# Reviewing a minibinder for a Clostridium ASCH/PUA domain-containing protein

This site on an ASCH/PUA domain-containing protein from Clostridium posed a problem of mixed chemistry. Aliphatic and aromatic side chains on its helices and strands lay among acidic and basic ones, so a binder had to cover nonpolar surface while leaving the charged groups either paired or in water.

Target sequence: MKLHKLKILPKYYEKVLSKEKMFEIRKDDRNFKVGDIIRLCEHDGKEFTGRDSLYTVTYKLNGGEYGLEEGYCILSISPYEEINKNQIENIIWHIENNREFSGDTRVLNDVLKALKNIEKCLK

The starting binder had 72 residues and two helices: QSLSSLSKNMSKKELKKELRDLKRAFKGLIKGYAKIAASPDKNSKKAKKRGKELEKAAVTVLVIISRIKDKL

The predicted pose of the binder on its target:
């Protein structure tokens, strides 16, 4: 599972937000896979606008069929839940109340420390 | 409040420190996930639930890393 940061023009960003455009046509230079996370970052051609949103890849159609050129792909995407303070609190609660997974307490403490520091910086 | 407001409250020095800690946390989450996958009870309901929780945490950390990198 990988995260891909991709640029998107404001016109298409709006259509993804409205769930009208739940796909991406991309050159497959990153070996996209089903289950990967897409972070779509709005870019107006000159600069990033500051808006982004998260998606998971649900299906991949490789090029070489239906008029799609070899080396390109079509990715079906589905909204992924935005990460906010409440989500971080839920993850912290689950880790604190279920510390017996895999038995590595030091790993859990490192994860908890990092998440609590980030949570403190959110309003 | 979204993670997009994170950089407003943190200096670049603080962001670099958190990035190091988050990368270590991500590696730890992946190691924990791999340990569940190698366990004799890996297909139990409890182990599958734990695996999903670790995966969600790993995605969360990965997204935070990506957004912090934009500010550095």
């Amino acid at each position: 599972m990988k995260l891909h940061k991709l640029k998107i023009l404001p016109k298409y960003y709006e259509k993804v937000l409205s769930k009208e455009k739940m796909f991406e046509i991309r050159k497959d230079d990153r070996n996209f896979k089903v289950g990967d996370i897409i972070r779509l970052c709005e870019h107006d051609g000159k600069e990033f606008t500051g808006r982004d949103s998260l998606y998971t890849v649900t299906y991949k159609l490789n090029g070489g069929e239906y008029g799609l050129e070899e080396g390109y792909c079509i990715l079906s995407i589905s909204p992924y839940e935005e990460i906010n303070k409440n989500q971080i609190e839920n993850i912290i609660w689950h880790i604190e109340n279920n510390r017996e997974f895999s038995g590595d307490t030091r790993v859990l403490n490192d994860v908890l420390k990092a998440l609590k520091n980030i949570e403190k910086c959110l309003k | 409040q979204s993670l997009s407001s994170l950089s407003k409250n943190m200096s670049k020095k603080e962001l670099k420190k958190e990035l190091r800690d988050l990368k270590r946390a991500f590696k730890g989450l992946i190691k924990g996930y791999a340990k569940i996958a190698a366990s004799p009870d890996k297909n139990s309901k409890k182990a599958k639930k734990r695996g999903k929780e670790l995966e969600k945490a790993a995605v969360t950390v990965l997204v935070i890393i990506s957004r912090i990198k934009d500010k550095l």

All structures and outcomes here came from a computational model and are plausible predictions that have not been tested experimentally. Each mutant was compared with the template, meaning the best design up to that point. Target residues are labelled as such, and all others belong to the binder.

## The end of helix 2 and the target's basic strand residues

The first mutant, D70Y, replaced a helix 2 aspartate that formed salt bridges with target K5 and R39. It was predicted to be severely damaging. The model could no longer place the binder reliably, perhaps because a bulky, neutral ring could not supply the charge pairing.

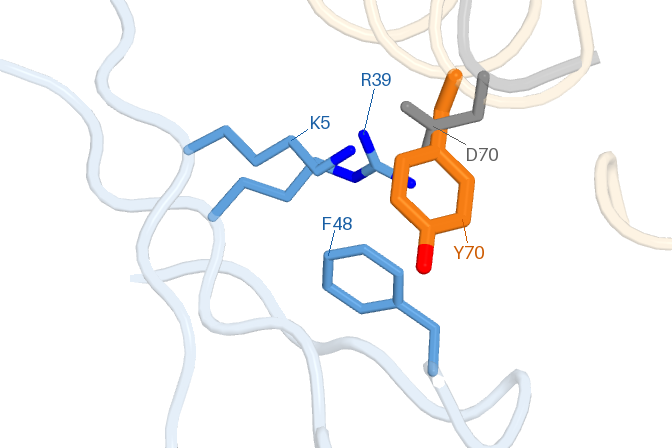
D70Y overlaid on the template's pose, with the old side chain in gray, the new one in orange, and target K5, R39 and F48 in blue. In every panel, a dashed line is a polar contact in that particular model; some don't hold up in repeat predictions, and the text doesn't count them.

One turn earlier, S66F changed a serine that lay against target L3 and hydrogen-bonded to target R39. This was computed to be highly unfavorable, and no dependable binding mode emerged. Phenylalanine has no hydroxyl and may have been too large for the space.

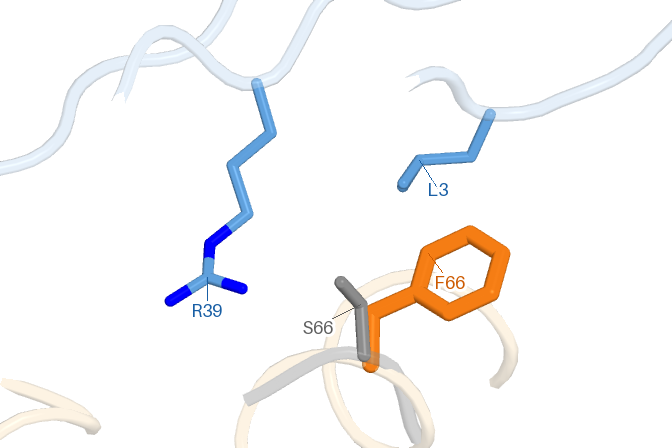
S66F overlaid on the template's pose, beside target L3 and R39.

D70K reversed the charge that had paired with target K5 and R39. The change was expected to reduce affinity greatly. The binder's placement became uncertain, as might happen if the lysine repelled the aspartate's former partners.

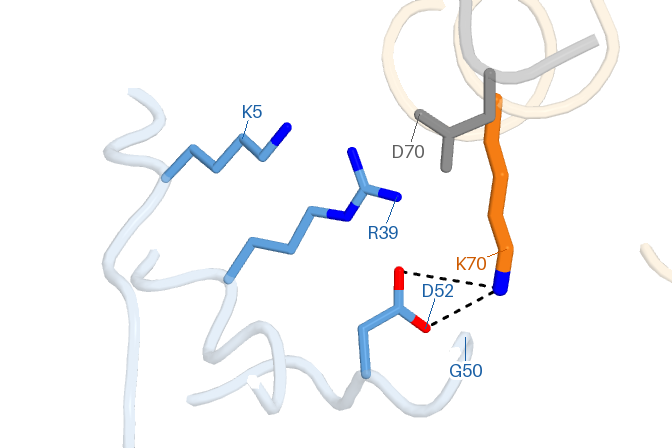
D70K with target K5, R39, G50 and D52.

## The target's C-terminal helix

L6F + L22I altered a loop leucine touching target I118 and C121, and a helix 1 leucine touching target A114 and I118. The mutant was inferior by the score. The binder shifted, F6 found no stable partner, and I22 retained only target I118. The leucines probably fitted this surface better, although the two effects could not be separated.

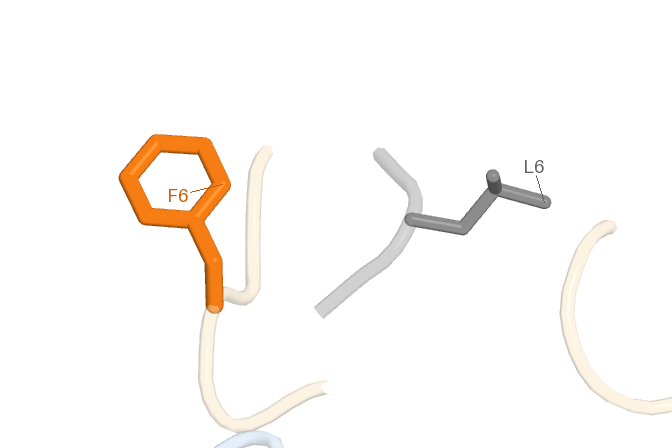
L6F, with the old binder overlaid on the new pose and no target residue near enough to draw.

## Helix 2 across the strands

V59D + R67H replaced a valine resting on target M1, I37 and Y80, and an arginine that bridged to target D52 and E82 while lying against the like-charged target R39. The pair was predicted to be tolerated, with no clear gain, and was not kept. D59 touched only target I37, while H67 hydrogen-bonded to target R39. Relief of repulsion may have offset the lost contacts.

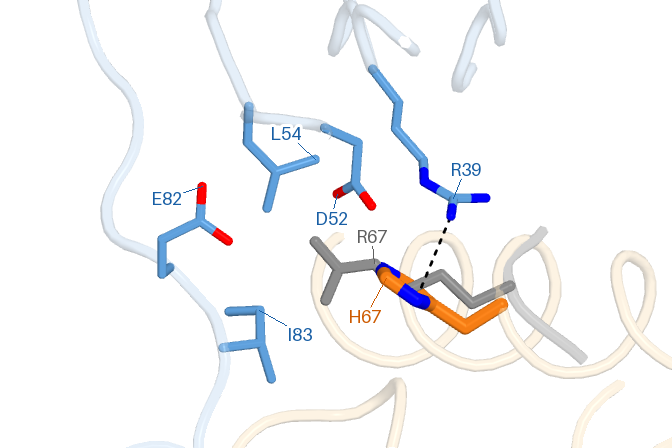
R67H among target R39, D52, L54, E82 and I83.

D70N put an amide of similar size in place of the carboxylate paired with target K5 and R39. Binding was predicted to weaken sharply, and no reliable pose was found. Since aromatic, basic and amide replacements had all fared badly, the negative charge itself was probably what mattered.

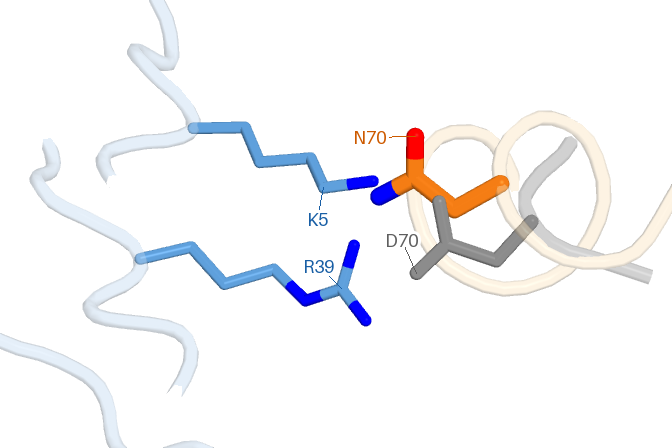
D70N overlaid on the template's pose, next to target K5 and R39.

## The loop around target F101

Early in helix 2, R50Y replaced an arginine that hydrogen-bonded to target N98 and leaned on target N98 and F101. The change was predicted to be advantageous, and this mutant became the template. Y50 settled against target I95 and F101 in a shifted pose, which also brought A47 onto target F101 but cost some N-terminal contacts. An aromatic ring seemed to suit this largely nonpolar patch.

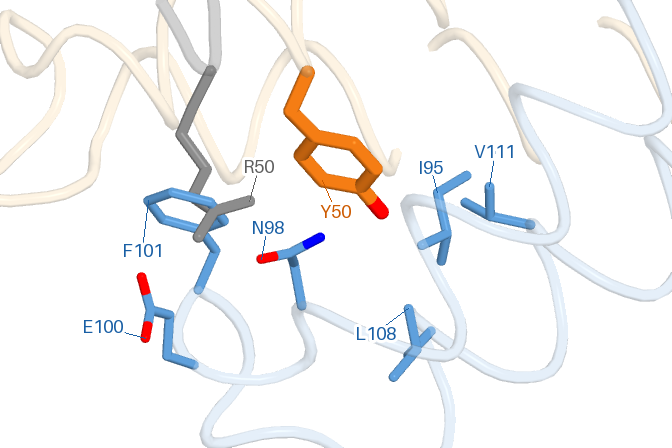
R50Y with target I95, N98, E100, F101, L108 and V111.

## Along the binding face of helix 2

S44Q + R67K changed a loop serine with no consistent contact and the arginine that paired with target D52 and E82 near target R39. The result was computed to be neutral, so the template stayed. Q44 remained unengaged, and K67 only grazed target R39 and D52. Together with the histidine mutant, this suggested that salt bridges at position 67 were dispensable.

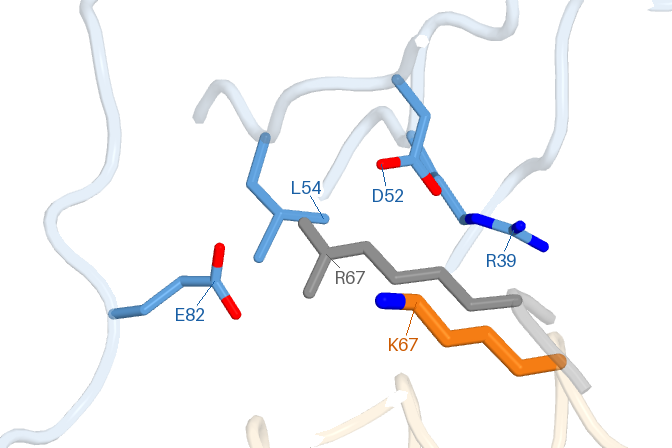
R67K near target R39, D52, L54 and E82.

In E55K + T60I, the old glutamate had just brushed target M1 and the threonine had touched target I83. This mutant was superior by the score, and both changes were carried forward. K55 still made only glancing contact, whereas I60 reached target I83, Q87 and I118. Fuller nonpolar packing was a likely reason, but a contribution from the charge reversal could not be excluded.

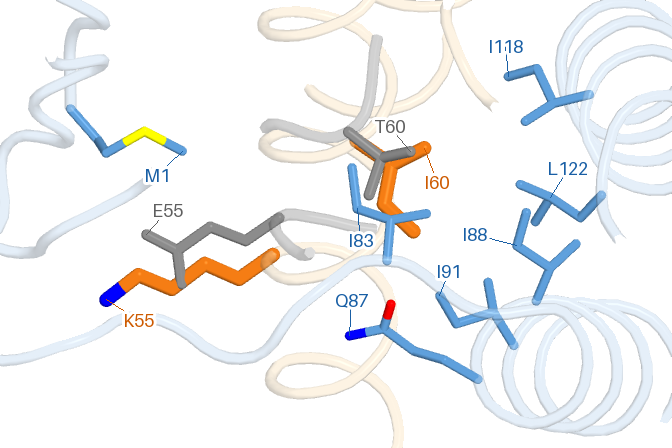
E55K + T60I with target M1, I83, Q87, I88, I91, I118 and L122.

A47K + L62I replaced an alanine on target F101 and a leucine on target M1 and L3. The combination was expected to reduce affinity. K47 still met target F101 and I62 kept only target L3, while S39 lost target F101 and K46 lost target N97 and N98. Either disturbance of that loop region or a poorer fit of the branched isoleucine could have been responsible.

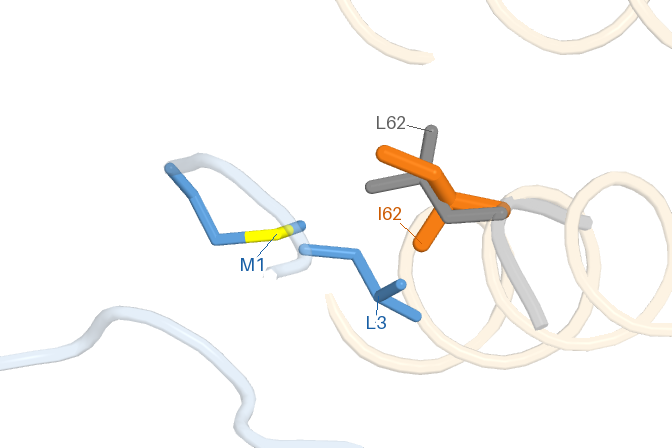
L62I beside target M1 and L3.

V59I added a carbon to the side chain contacting target M1, I37 and Y80. Predicted binding was essentially unchanged, and valine was retained. Isoleucine met the same partners, so its extra bulk apparently found little more to cover.

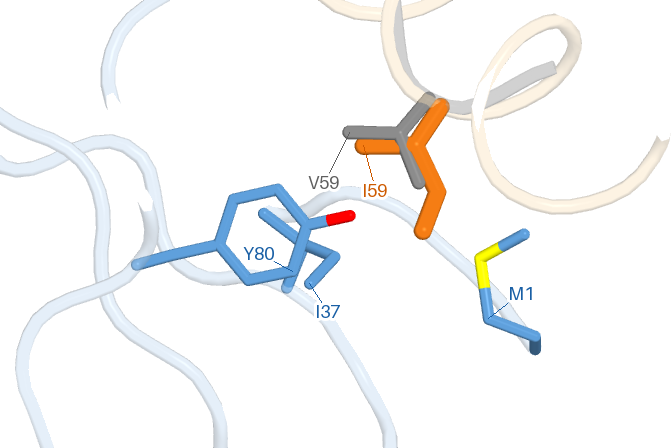
V59I with target M1, I37 and Y80.

A57I enlarged an alanine nestled against target I91 and L115. The computed effect was strongly unfavorable. I57 touched only target I91, and the binder moved, losing contacts with target I83, N97 and F101. The larger residue probably prevented the helices from approaching closely.

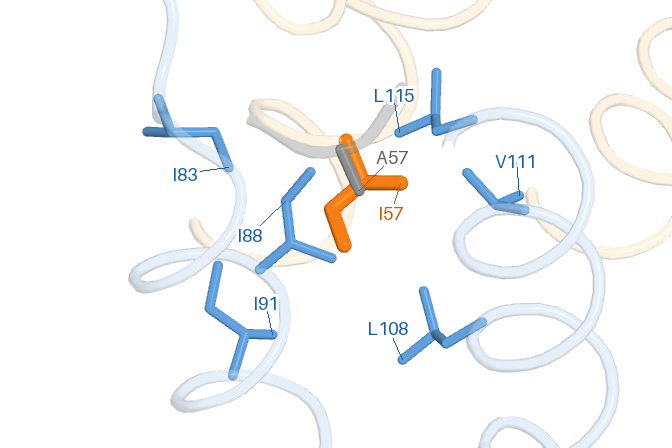
A57I among target I83, I88, I91, L108, V111 and L115.

## The helical flank and the strand surface

G32F + V63Y replaced a helix 1 glycine that had no lasting contact and a helix 2 valine lying on target L3, L54 and I83. The pair was predicted to strengthen binding and entered the template. F32 covered target S102, V107, L108 and V111. Y63 lay against target R39, D52, L54 and I83 and hydrogen-bonded to that aspartate. Each ring plausibly matched its surroundings, one mostly nonpolar and the other mixed, but neither was tested alone.

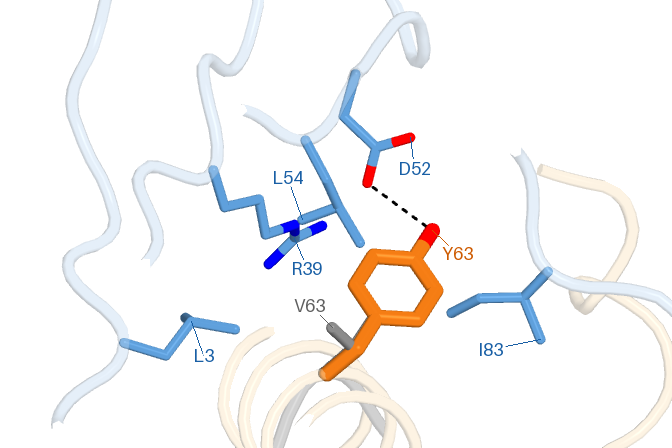
V63Y with target L3, R39, D52, L54 and I83.

K49Y + L62W changed a lysine touching target H94 and a leucine touching target L3. Neither superior nor inferior by the score, the mutant was set aside. Y49 stayed on target H94, and W62 spread over target L3, H4 and R39. Helix 1 lost some packing against target D110 and I118, which may have cancelled any benefit.

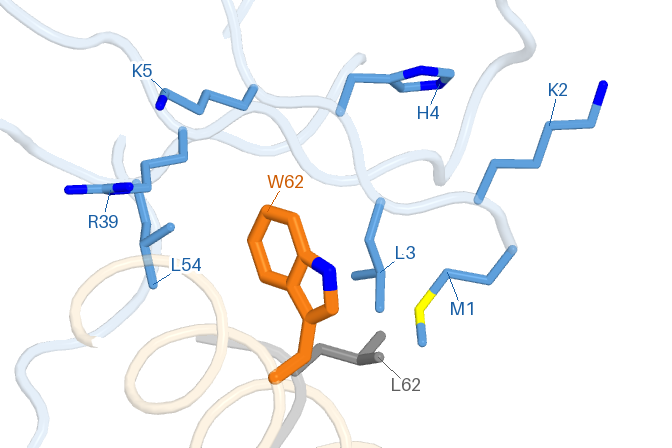
L62W with target M1, K2, L3, H4, K5, R39 and L54.

## Helix 1 at target D110

R24H replaced an arginine that rested on target D110 and formed a salt bridge with it. The change was predicted to be tolerated but offered no advantage, so arginine remained. H24 kept the contact and formed a hydrogen bond, suggesting that a polar partner was enough here.

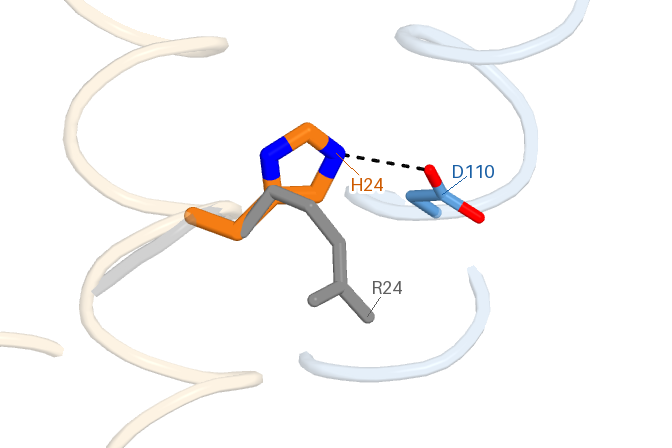
R24H facing target D110.

## Helix 2 between target I83 and R39

I60V + S66I shortened the isoleucine contacting target I83, I88 and I118 and replaced the serine hydrogen-bonded to target R39. A large reduction in affinity was expected. V60 touched target Y80, I83 and I118, while I66 pressed on target L3, R39 and L54 without the hydrogen bond. D70 also came close to the like-charged target D52. The earlier S66F result pointed to position 66 as the likelier cause, though the smaller valine may have contributed.

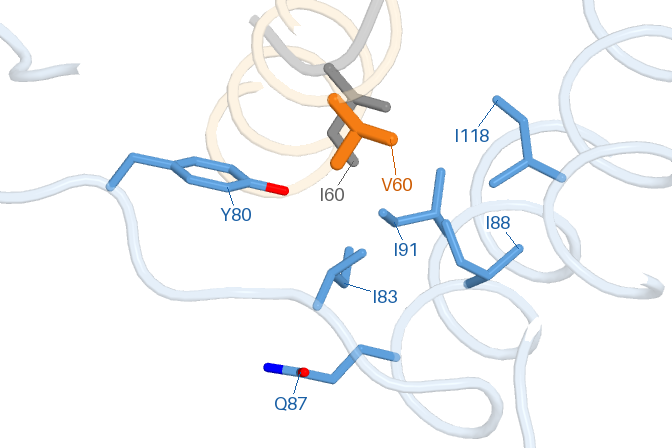
I60V among target Y80, I83, Q87, I88, I91 and I118.

## The whole interface

The best design carried G32F + R50Y + E55K + T60I + V63Y. It was far superior to the starting binder by the score, and its interface was modelled with confidence.

Final sequence: QSLSSLSKNMSKKELKKELRDLKRAFKGLIKFYAKIAASPDKNSKKAKKYGKELKKAAVIVLYIISRIKDKL

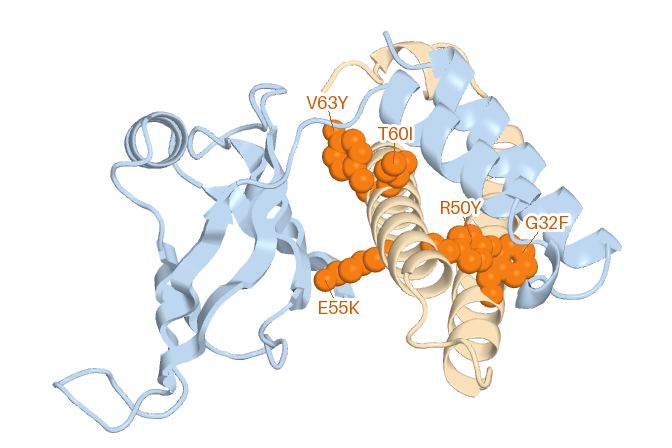
The final complex, with the target in pale blue, the binder in pale orange, and side chains that differ from the start as orange spheres.

The predictions favored a broad nonpolar interface with specific polar contacts at one end. On the target's helices and adjoining loops, this meant tyrosine at position 50 against target I95 and F101, phenylalanine at 32 over target V107, L108 and V111, and isoleucine at 60 between target I83 and I118. On the strands, it meant tyrosine at 63 reaching target D52, a small polar serine at 66 beside target R39, and aspartate at 70 paired with target K5 and R39. Among the adopted changes, only R50Y was isolated, so the others were supported only as pairs.

Positions 24, 59 and 67 accepted the alternatives tried, and wider contact at 62 brought no evident gain. The predictions argued most strongly against removing the negative charge at 70 or adding bulk at 57 or 66, where the binder appeared to need small side chains to sit close to the target.